The target is a bacterial TerB family tellurite resistance protein.

Target sequence: MTMNLSERDKFNYFKNLAVIAIKNIHNLNKELLGYYANKLEISKTELEAISPDELLNYEFQQLDNNNFNLELLCDAVTIVCSKGEGNVDEKQYLACVELAGVLNYNQQTVDKTIENFFEISRKRNQKIINRDINFV

Starting minibinder: MSANEKKQEQLDKELEEAAKSDTPESQKEVARILLQLIIVFFDDFDETKPKDPVEQAEELRKLMRKEFNGDGNGKDDKDDQ

Structure prediction before any mutation:
């Protein structure tokens, strides 16, 4: 999938997500962040140029192309919820709400996105269980 | 164990140690280690093996787009349907 984002937007997309991930080291989702960097076509050299201070001092940014705001919110929620345990870390949740506000969404939208994530996760786990039963 | 798996394991250990305190220095070290971990996974990315959280993210995007197209950007406004 190729997103038609400017250089500024692709790095802000990635940095918005990385800042959320860093709020809880036990749910950093570094593999998923690598996937997003690849999807955004951020090169390895460009990743290496991002400094730790950039992430620590980063304030959430609206994208210039706001057509991708919903996708960005969905990706942020996926990072927060990817453990699949039904629990959401409070610091990461509050970061999602802050990002959503920057993207012109309210907290109810964040909550709905989280509910939808866990519903998708539940149905996928049910499909996996059904496949194992069918192999008996 | 591969060299990338050893590097990831070492970085994960360093991350746990850095995260034991909540000082600005420790937070900077956590950010540094996170960036290094992302680079390790970027080199090890295997696009031929779909990952479940990626597939869940795609389903979530589709579901939310459908809901927003029906609701006009999450407002409770009625469209003229």
């Amino acid at each position: 999938m190729t997103m038609n984002l400017s250089e500024r937007d692709k790095f802000n997309y990635f940095k918005n997500l990385a800042v959320i991930a860093i709020k809880n080291i036990h749910n950093l989702n570094k593999e998923l962040l690598g996937y997003y960097a690849n999807k955004l076509e951020i090169s390895k050299t460009e990743l290496e140029a991002i400094s730790p201070d950039e992430l620590l001092n980063y304030e959430f940014q609206q994208l210039d192309n706001n057509n991708f705001n919903l996708e960005l919110l969905c990706d942020a929620v996926t990072i927060v919820c990817s453990k699949g345990e039904g629990n959401v870390d409070e610091k990461q949740y509050l970061a999602c709400v802050e990002l959503a506000g920057v993207l012109n969404y309210n907290q109810q939208t964040v909550d709905k996105t989280i509910e939808n994530f866990f519903e998708i996760s539940r149905k996928r786990n049910q499909k996996i269980i059904n496949r194992d039963i069918n192999f008996v | 164990m591969s060299a990338n798996e050893k590097k990831q394991e070492q970085l994960d250990k360093e991350l746990e140690e850095a995260a034991k305190s909540d000082t600005p220095e420790s937070q900077k070290e956590v950010a540094r280690i996170l960036l290094q971990l992302i680079i390790v996974f970027f080199d090890d990315f295997d696009e031929t093996k779909p990952k479940d959280p990626v597939e869940q993210a795609e389903e979530l995007r589709k579901l939310m787009r459908k809901e927003f197209n029906g609701d006009g950007n999450g407002k409770d406004d009625k469209d003229d349907q």

All structures and binding outcomes here are computed, and none has been tested experimentally.

## Candidate 1: L15W, A19I

L15W with A19I is likely a wash for predicted binding. In the binder's first helix, L15 touches target I25 and L28, while the larger tryptophan keeps only I25. Position 19 trades target I25 for a glancing contact with H26. The extra bulk finds little to cover, and the starting design remains the running best.

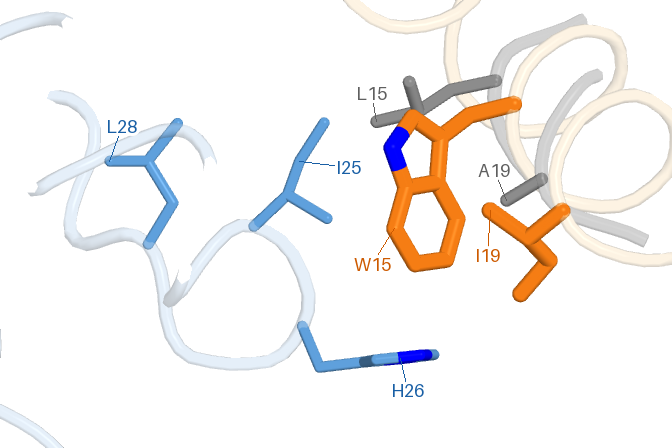
L15W and A19I by target I25, H26 and L28, with old side chains gray, new ones orange and target residues blue. Each close-up shows one of several predicted models, with close polar atoms joined by dashes; a bond that most other predictions lack is treated as absent in the text.

## Candidate 2: Q56I, N73V

The Q56I and N73V changes seem to do nothing for modeled binding. On the binder's third helix, isoleucine meets the same target residues as glutamine: F117, I120, S121 and R124. Binder position 73 lies in a loop with no stable target contact either way. Neither substitution is kept.

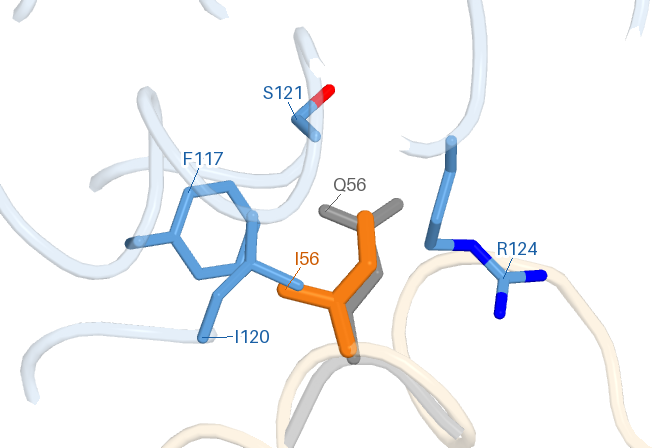
Q56I beside target F117, I120, S121 and R124.

## Candidate 3: F42Q, M64I

Set against the running best, the F42Q/M64I variant is predicted to bind indistinguishably. F42, on the binder's second helix, lies against target A37, N38, K44 and L47. Glutamine gives up most of that for hydrogen bonds to N38 and the I42 backbone. Binder I64 keeps target L70 and C74 but loses methionine's reach to T113 and N116. Gains and losses may cancel, and the pair is dropped.

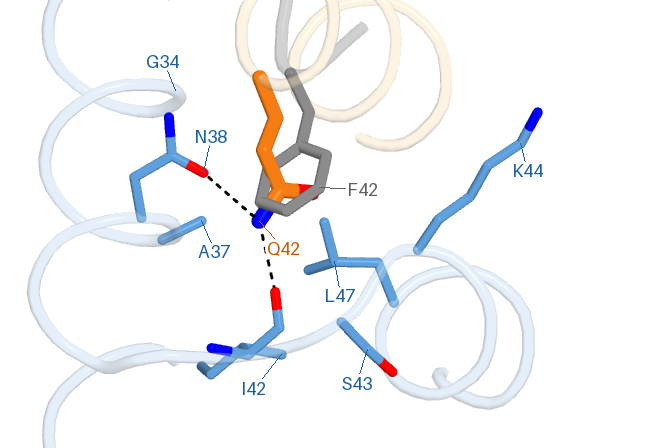
F42Q among target A37, N38, I42, K44 and L47.

## Candidate 4: F45T, E55M

F45T with E55M probably leaves predicted affinity where it was. The binder's loop residue F45 rests on target Y35 and N38, which threonine only grazes. Methionine at 55 cannot keep glutamate's salt bridge to target R124. Both interactions look dispensable here, though neither substitution is adopted.

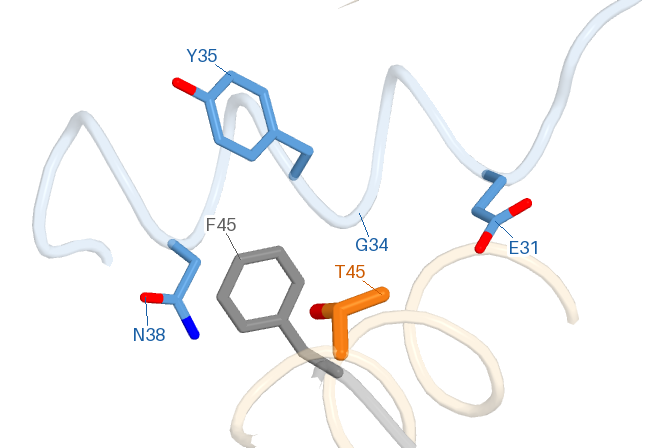
F45T near target G34, Y35 and N38.

## Candidate 5: A19N, R61N

The A19N and R61N changes appear to make no difference to computed binding. Binder N19 leaves target I25 and hydrogen-bonds to H26. On the third helix, N61 loses arginine's salt bridge to target D75 but also removes a positive charge near K39, which may compensate. The running best stands.

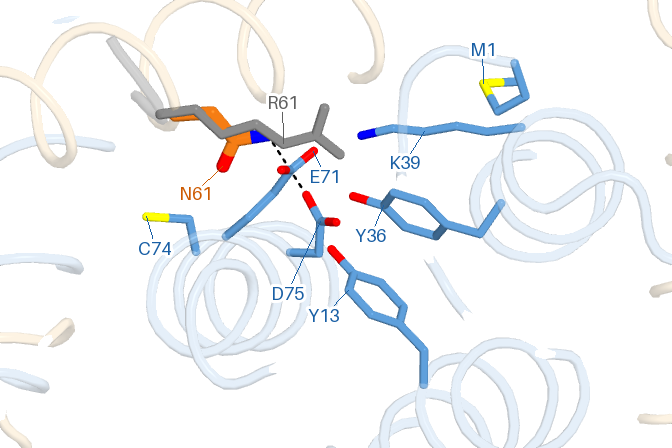
R61N with target K39, E71, C74 and D75.

## Candidate 6: E55L, Q56E

The E55L/Q56E variant matches the running best in predicted binding and is not kept. Leucine at 55 forfeits the salt bridge to target R124, while glutamate at 56 retains glutamine's neighbors and adds a hydrogen bond to target S121. Binder D52 and E59 also pair with R124, which may make E55 redundant.

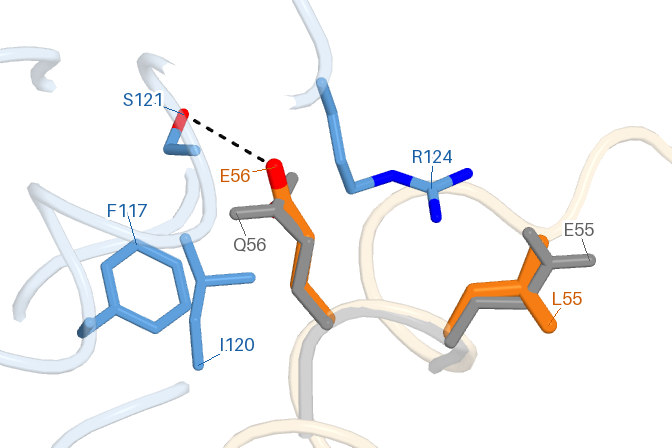
Q56E and E55L beside target F117, I120, S121 and R124.

## Candidate 7: L35F, M64L

L35F with M64L is likely a setback for modeled binding, so both are dropped. L35, on the binder's second helix, fits against target I50, P52 and L55. Phenylalanine gains F14 and loses P52, while nearby binder residues A31, L34 and I38 each lose hydrophobic contact, as though the ring crowds the helix away. Binder L64 also loses target N116, so the blame may be shared.

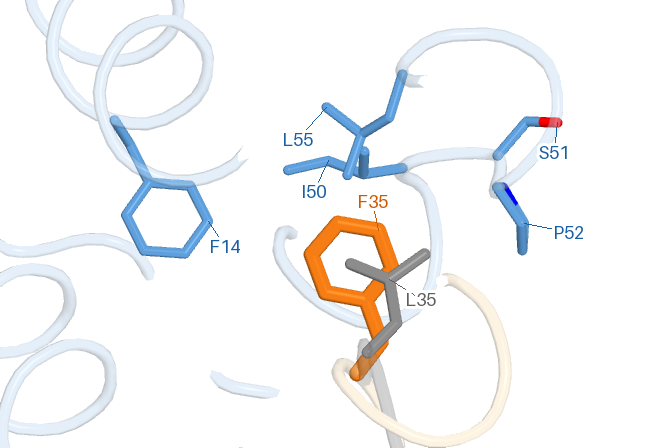
L35F among target F14, I50, P52 and L55.

## Candidate 8: L35A, V54P, E59D

Together, L35A, V54P and E59D seem to hurt predicted binding. Alanine is too short to hold leucine's contacts with target I50, P52 and L55. Proline at 54 adds target L32 to the Y35 contact but could strain the binder's third helix. Binder D59 preserves the contact with target I120 and the salt bridge to R124. The vacated hydrophobic patch is a plausible cause, though not an isolated one, and the set is discarded.

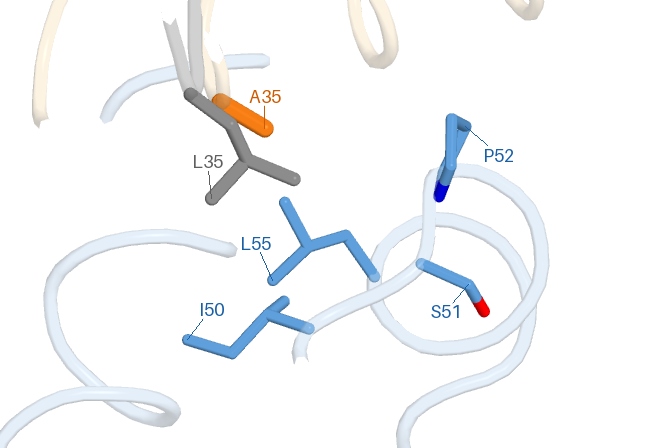
L35A facing target I50, P52 and L55.

## Candidate 9: A31E, L60Y

Against the running best, the A31E/L60Y variant is predicted to be far inferior. The complex cannot be modeled reliably, so only the old contacts offer clues. Binder A31 faces target P52 and L56, a poor setting for a charge. Binder L60 nestles among target C74, T113, N116, F117 and I120, where tyrosine may not fit. Either could be responsible, and neither is kept.

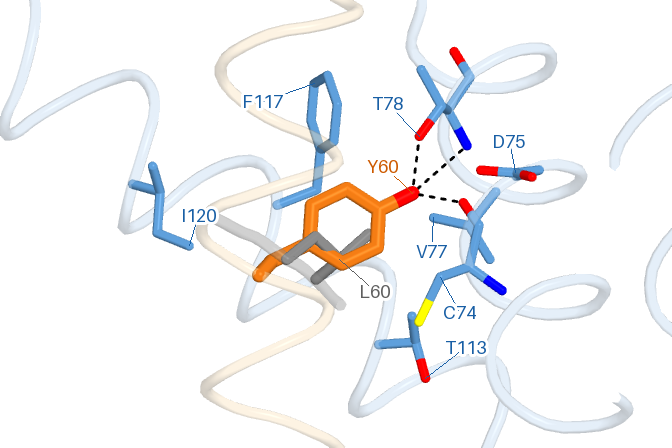
L60Y with target C74, T113, F117 and I120.

## Candidate 10: F41E, E59D

F41E with E59D is likely an improvement in predicted binding and becomes the running best. Glutamate at 41 keeps phenylalanine's contacts with target K30 and E31. An acid may suit the lysine, but it also sits close to E31's like charge. Binder D59 still touches target I120 and pairs with R124.

Elsewhere, binder L60 gains target V77, and R61 hydrogen-bonds to target Y13 and Y36. The substituted positions explain little, so a subtle reseating of the binder may be responsible.

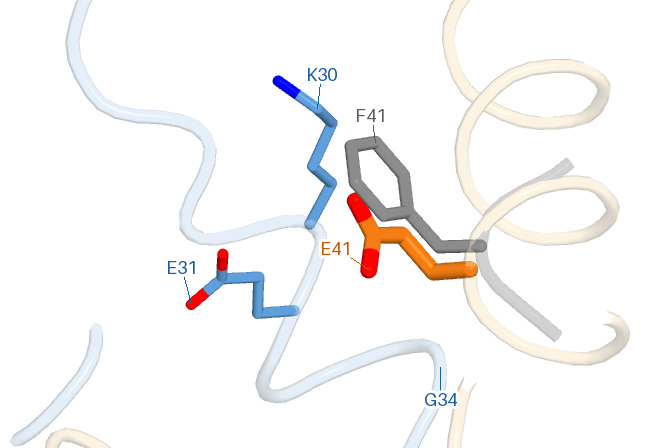
F41E next to target K30, E31 and G34.

## Candidate 11: Q27K, Q81D

The Q27K and Q81D changes seem to have no effect on computed binding. On the binder's second helix, Q27 touches target L56, which lysine only brushes. Position 81, the binder's last residue, has no lasting target contact before or after. Both look peripheral, and the running best is unchanged.

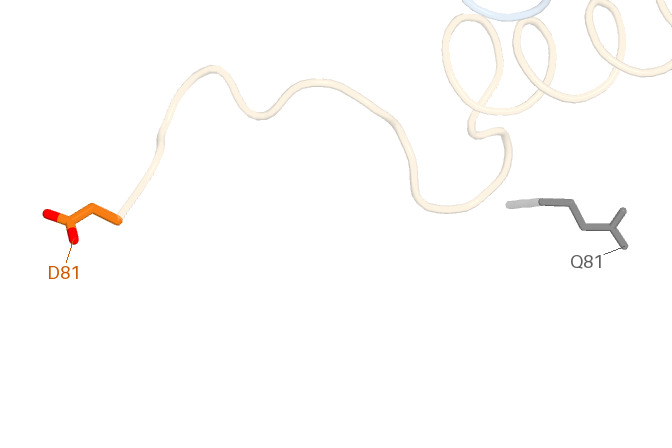
Q81D, with the old binder overlaid on the new pose and no target residue close enough to draw.

## Candidate 12: F42L, E55M

The F42L/E55M variant proves level with the running best in modeled binding and is set aside. Leucine at 42 keeps target A37 and N38 but no longer reaches K44 or L47. Methionine at 55 lies along target R124 without the salt bridge. Again, neither the ring nor this acid appears essential.

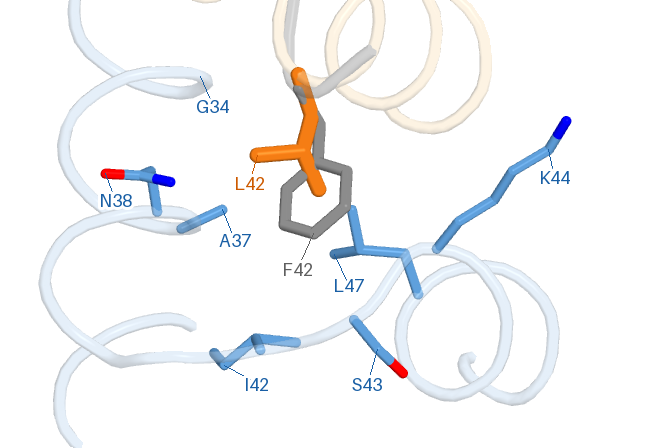
F42L near target A37, N38, K44 and L47.

## Candidate 13: F45A, Q56L

F45A with Q56L is likely a step back for predicted affinity, and the pair is rejected. Alanine at 45 loses target Y35 and only skims G34 and N38. Leucine at 56 keeps target F117 and R124 and adds I120. Since threonine at 45 and isoleucine at 56 are tolerated in earlier candidates, these contacts do not clearly explain the decline.

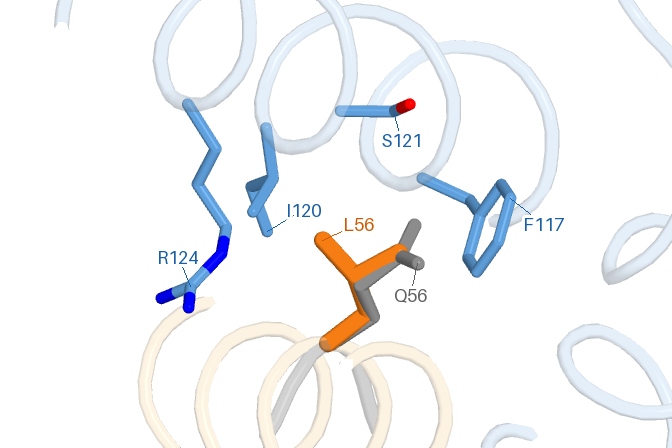
Q56L beside target F117, I120, S121 and R124.

## Candidate 14: E55Q, Q81K

The E55Q and Q81K changes seem neither to help nor to hurt predicted binding. Glutamine at 55 loses the salt bridge to target R124, a loss that methionine and leucine have already shown to be tolerable. Lysine at 81 finds no stable partner. Neither goes forward.

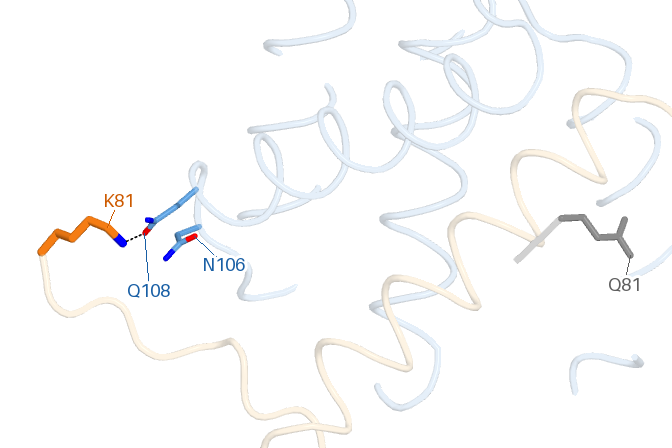
Q81K near target N106 and Q108, with the old binder overlaid on the new pose.

## Candidate 15: Q27K, L34Q, F42R

Compared with the running best, the Q27K/L34Q/F42R variant is predicted to bind better, and all three substitutions carry forward. Binder K27 again only brushes target L56. Glutamine at 34 preserves leucine's contacts with target I22 and L28 and adds a hydrogen bond to the I22 backbone. Arginine at 42 lies along target A37, S43 and L47 and hydrogen-bonds to the I42 backbone.

Both Q34 and R42 offer a carbon stem for packing and a polar tip that can satisfy a backbone carbonyl. That may explain the gain, but their contributions cannot be separated.

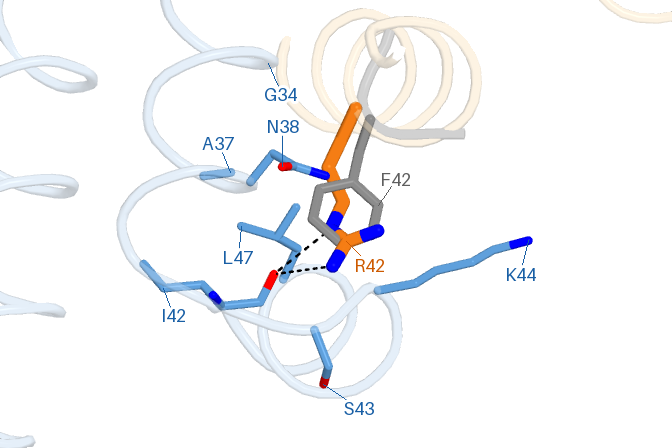
F42R among target A37, I42, S43 and L47.

## Candidate 16: F45A, P53A

F45A with P53A is likely a gain in modeled affinity and becomes the running best. Alanine at 45 gives up target Y35, but binder E47 now meets that tyrosine and forms a salt bridge with target K39. Binder K49 also reaches target E31. Alanine at 53 keeps proline's contact with target L32.

Removing the ring and the rigid proline may let the loop and the start of the third helix settle differently. F45A also appears in the weaker candidate 13, so its value probably depends on context.

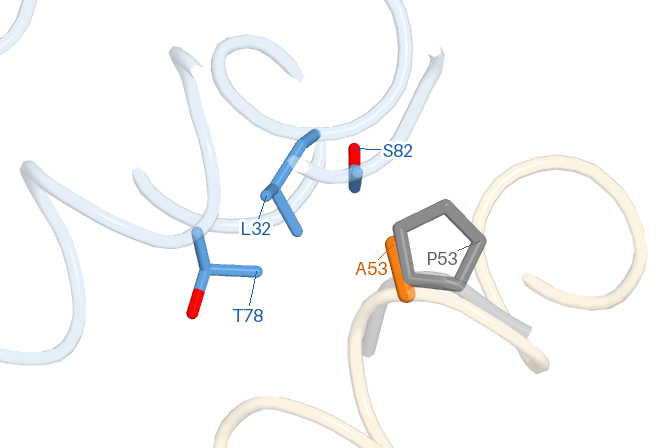
P53A by target L32, T78 and S82.

## Candidate 17: Q8R, L15R, A31I

The Q8R, L15R and A31I changes seem to leave predicted binding unmoved and are not retained. Binder R8 loses glutamine's faint contact with target K30, while R15 keeps target I25 and hydrogen-bonds to its backbone. Isoleucine at 31 adds target I22 and L55 to alanine's P52 and L56. There is apparently room here for a larger hydrophobic residue, though the added contacts bring no net benefit.

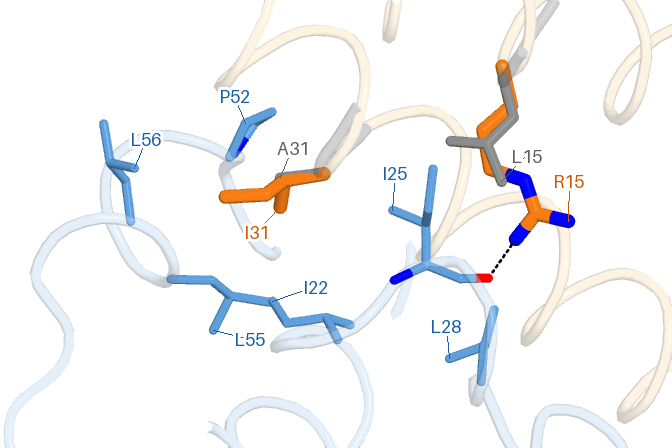
A31I and L15R with target I22, I25, P52, L55 and L56.

## Candidate 18: R42D, L60A

Set against the running best, the R42D/L60A variant is predicted to bind far worse and is discarded. Aspartate at 42 holds none of arginine's contacts, including the hydrogen bond to the target I42 backbone, which its carboxylate cannot donate. Alanine at 60 keeps only target N116, abandoning C74, V77, T113, F117 and I120. Both binding helices lose an anchor at once, which probably explains the size of the drop.

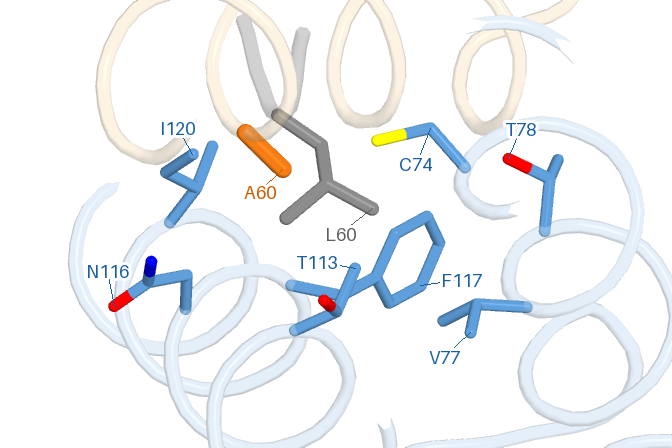
L60A facing target C74, V77, T113, N116, F117 and I120.

## Candidate 19: R32H, R42N, D52N

R32H with R42N and D52N is likely a wash for computed binding, so the running best stays. Binder H32 keeps the contact with target P52. Asparagine at 42 covers less than arginine but still touches target L47 and hydrogen-bonds to the G34 backbone. Binder N52 swaps a salt bridge to target R124 for a hydrogen bond, while D59 regains its pairing with that arginine, perhaps compensating.

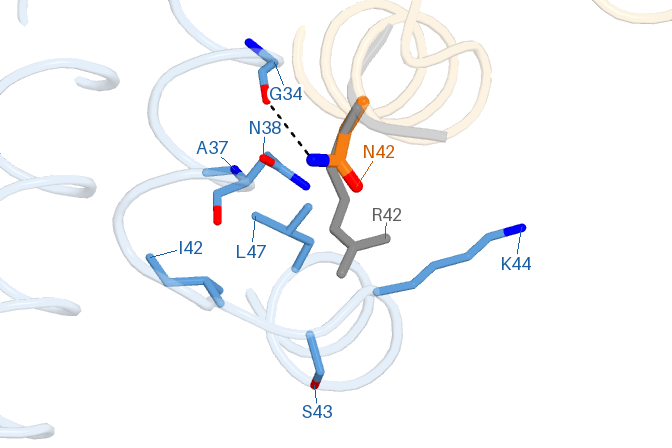
R42N near target G34, A37, I42 and L47.

## What this target wants

The best design overall is candidate 16, which carries Q27K, L34Q, F41E, F42R, F45A, P53A and E59D. It is predicted to bind far better than the start, with a confidently modeled interface.

Final sequence: MSANEKKQEQLDKELEEAAKSDTPESKKEVARIQLQLIIVERDDADETKPKDAVEQAEDLRKLMRKEFNGDGNGKDDKDDQ

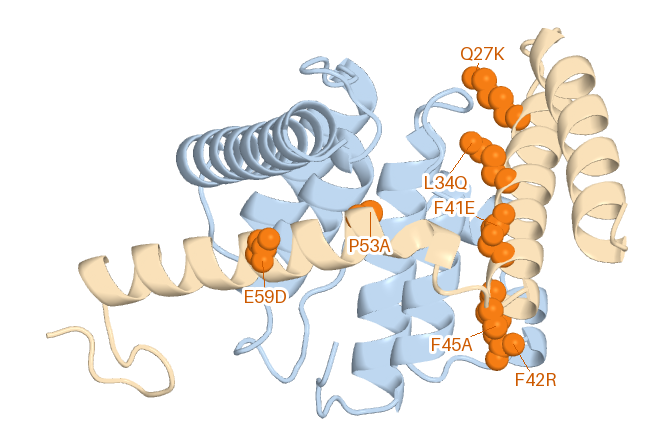
The whole final complex, with the target pale blue, the binder pale orange and side chains that differ from the start as orange spheres.

The predictions favor an interface carried by the binder's second and third helices. On the second, they favor leucine at 35 against target I50 and L55, with I38 and I39 extending the hydrophobic face and a nonpolar residue at 31. Glutamine at 34 and arginine at 42 combine packing with hydrogen bonds to the target backbone, although 42 also accepts several neutral residues.

On the third helix, they favor leucine at 60 in the pocket around target C74, V77, F117 and I120. M64 and F68 continue that surface toward target L70, while binder R61 and R65 pair with target D75 and E71. Acids suit the neighborhood of target R124, but no single one appears essential.

The main things to avoid are much larger or smaller residues at binder positions 35 and 60, and possibly acids at 31 and 42, bearing in mind that each was tried only alongside other substitutions. The changes tried in the first helix and the tail bring no predicted benefit.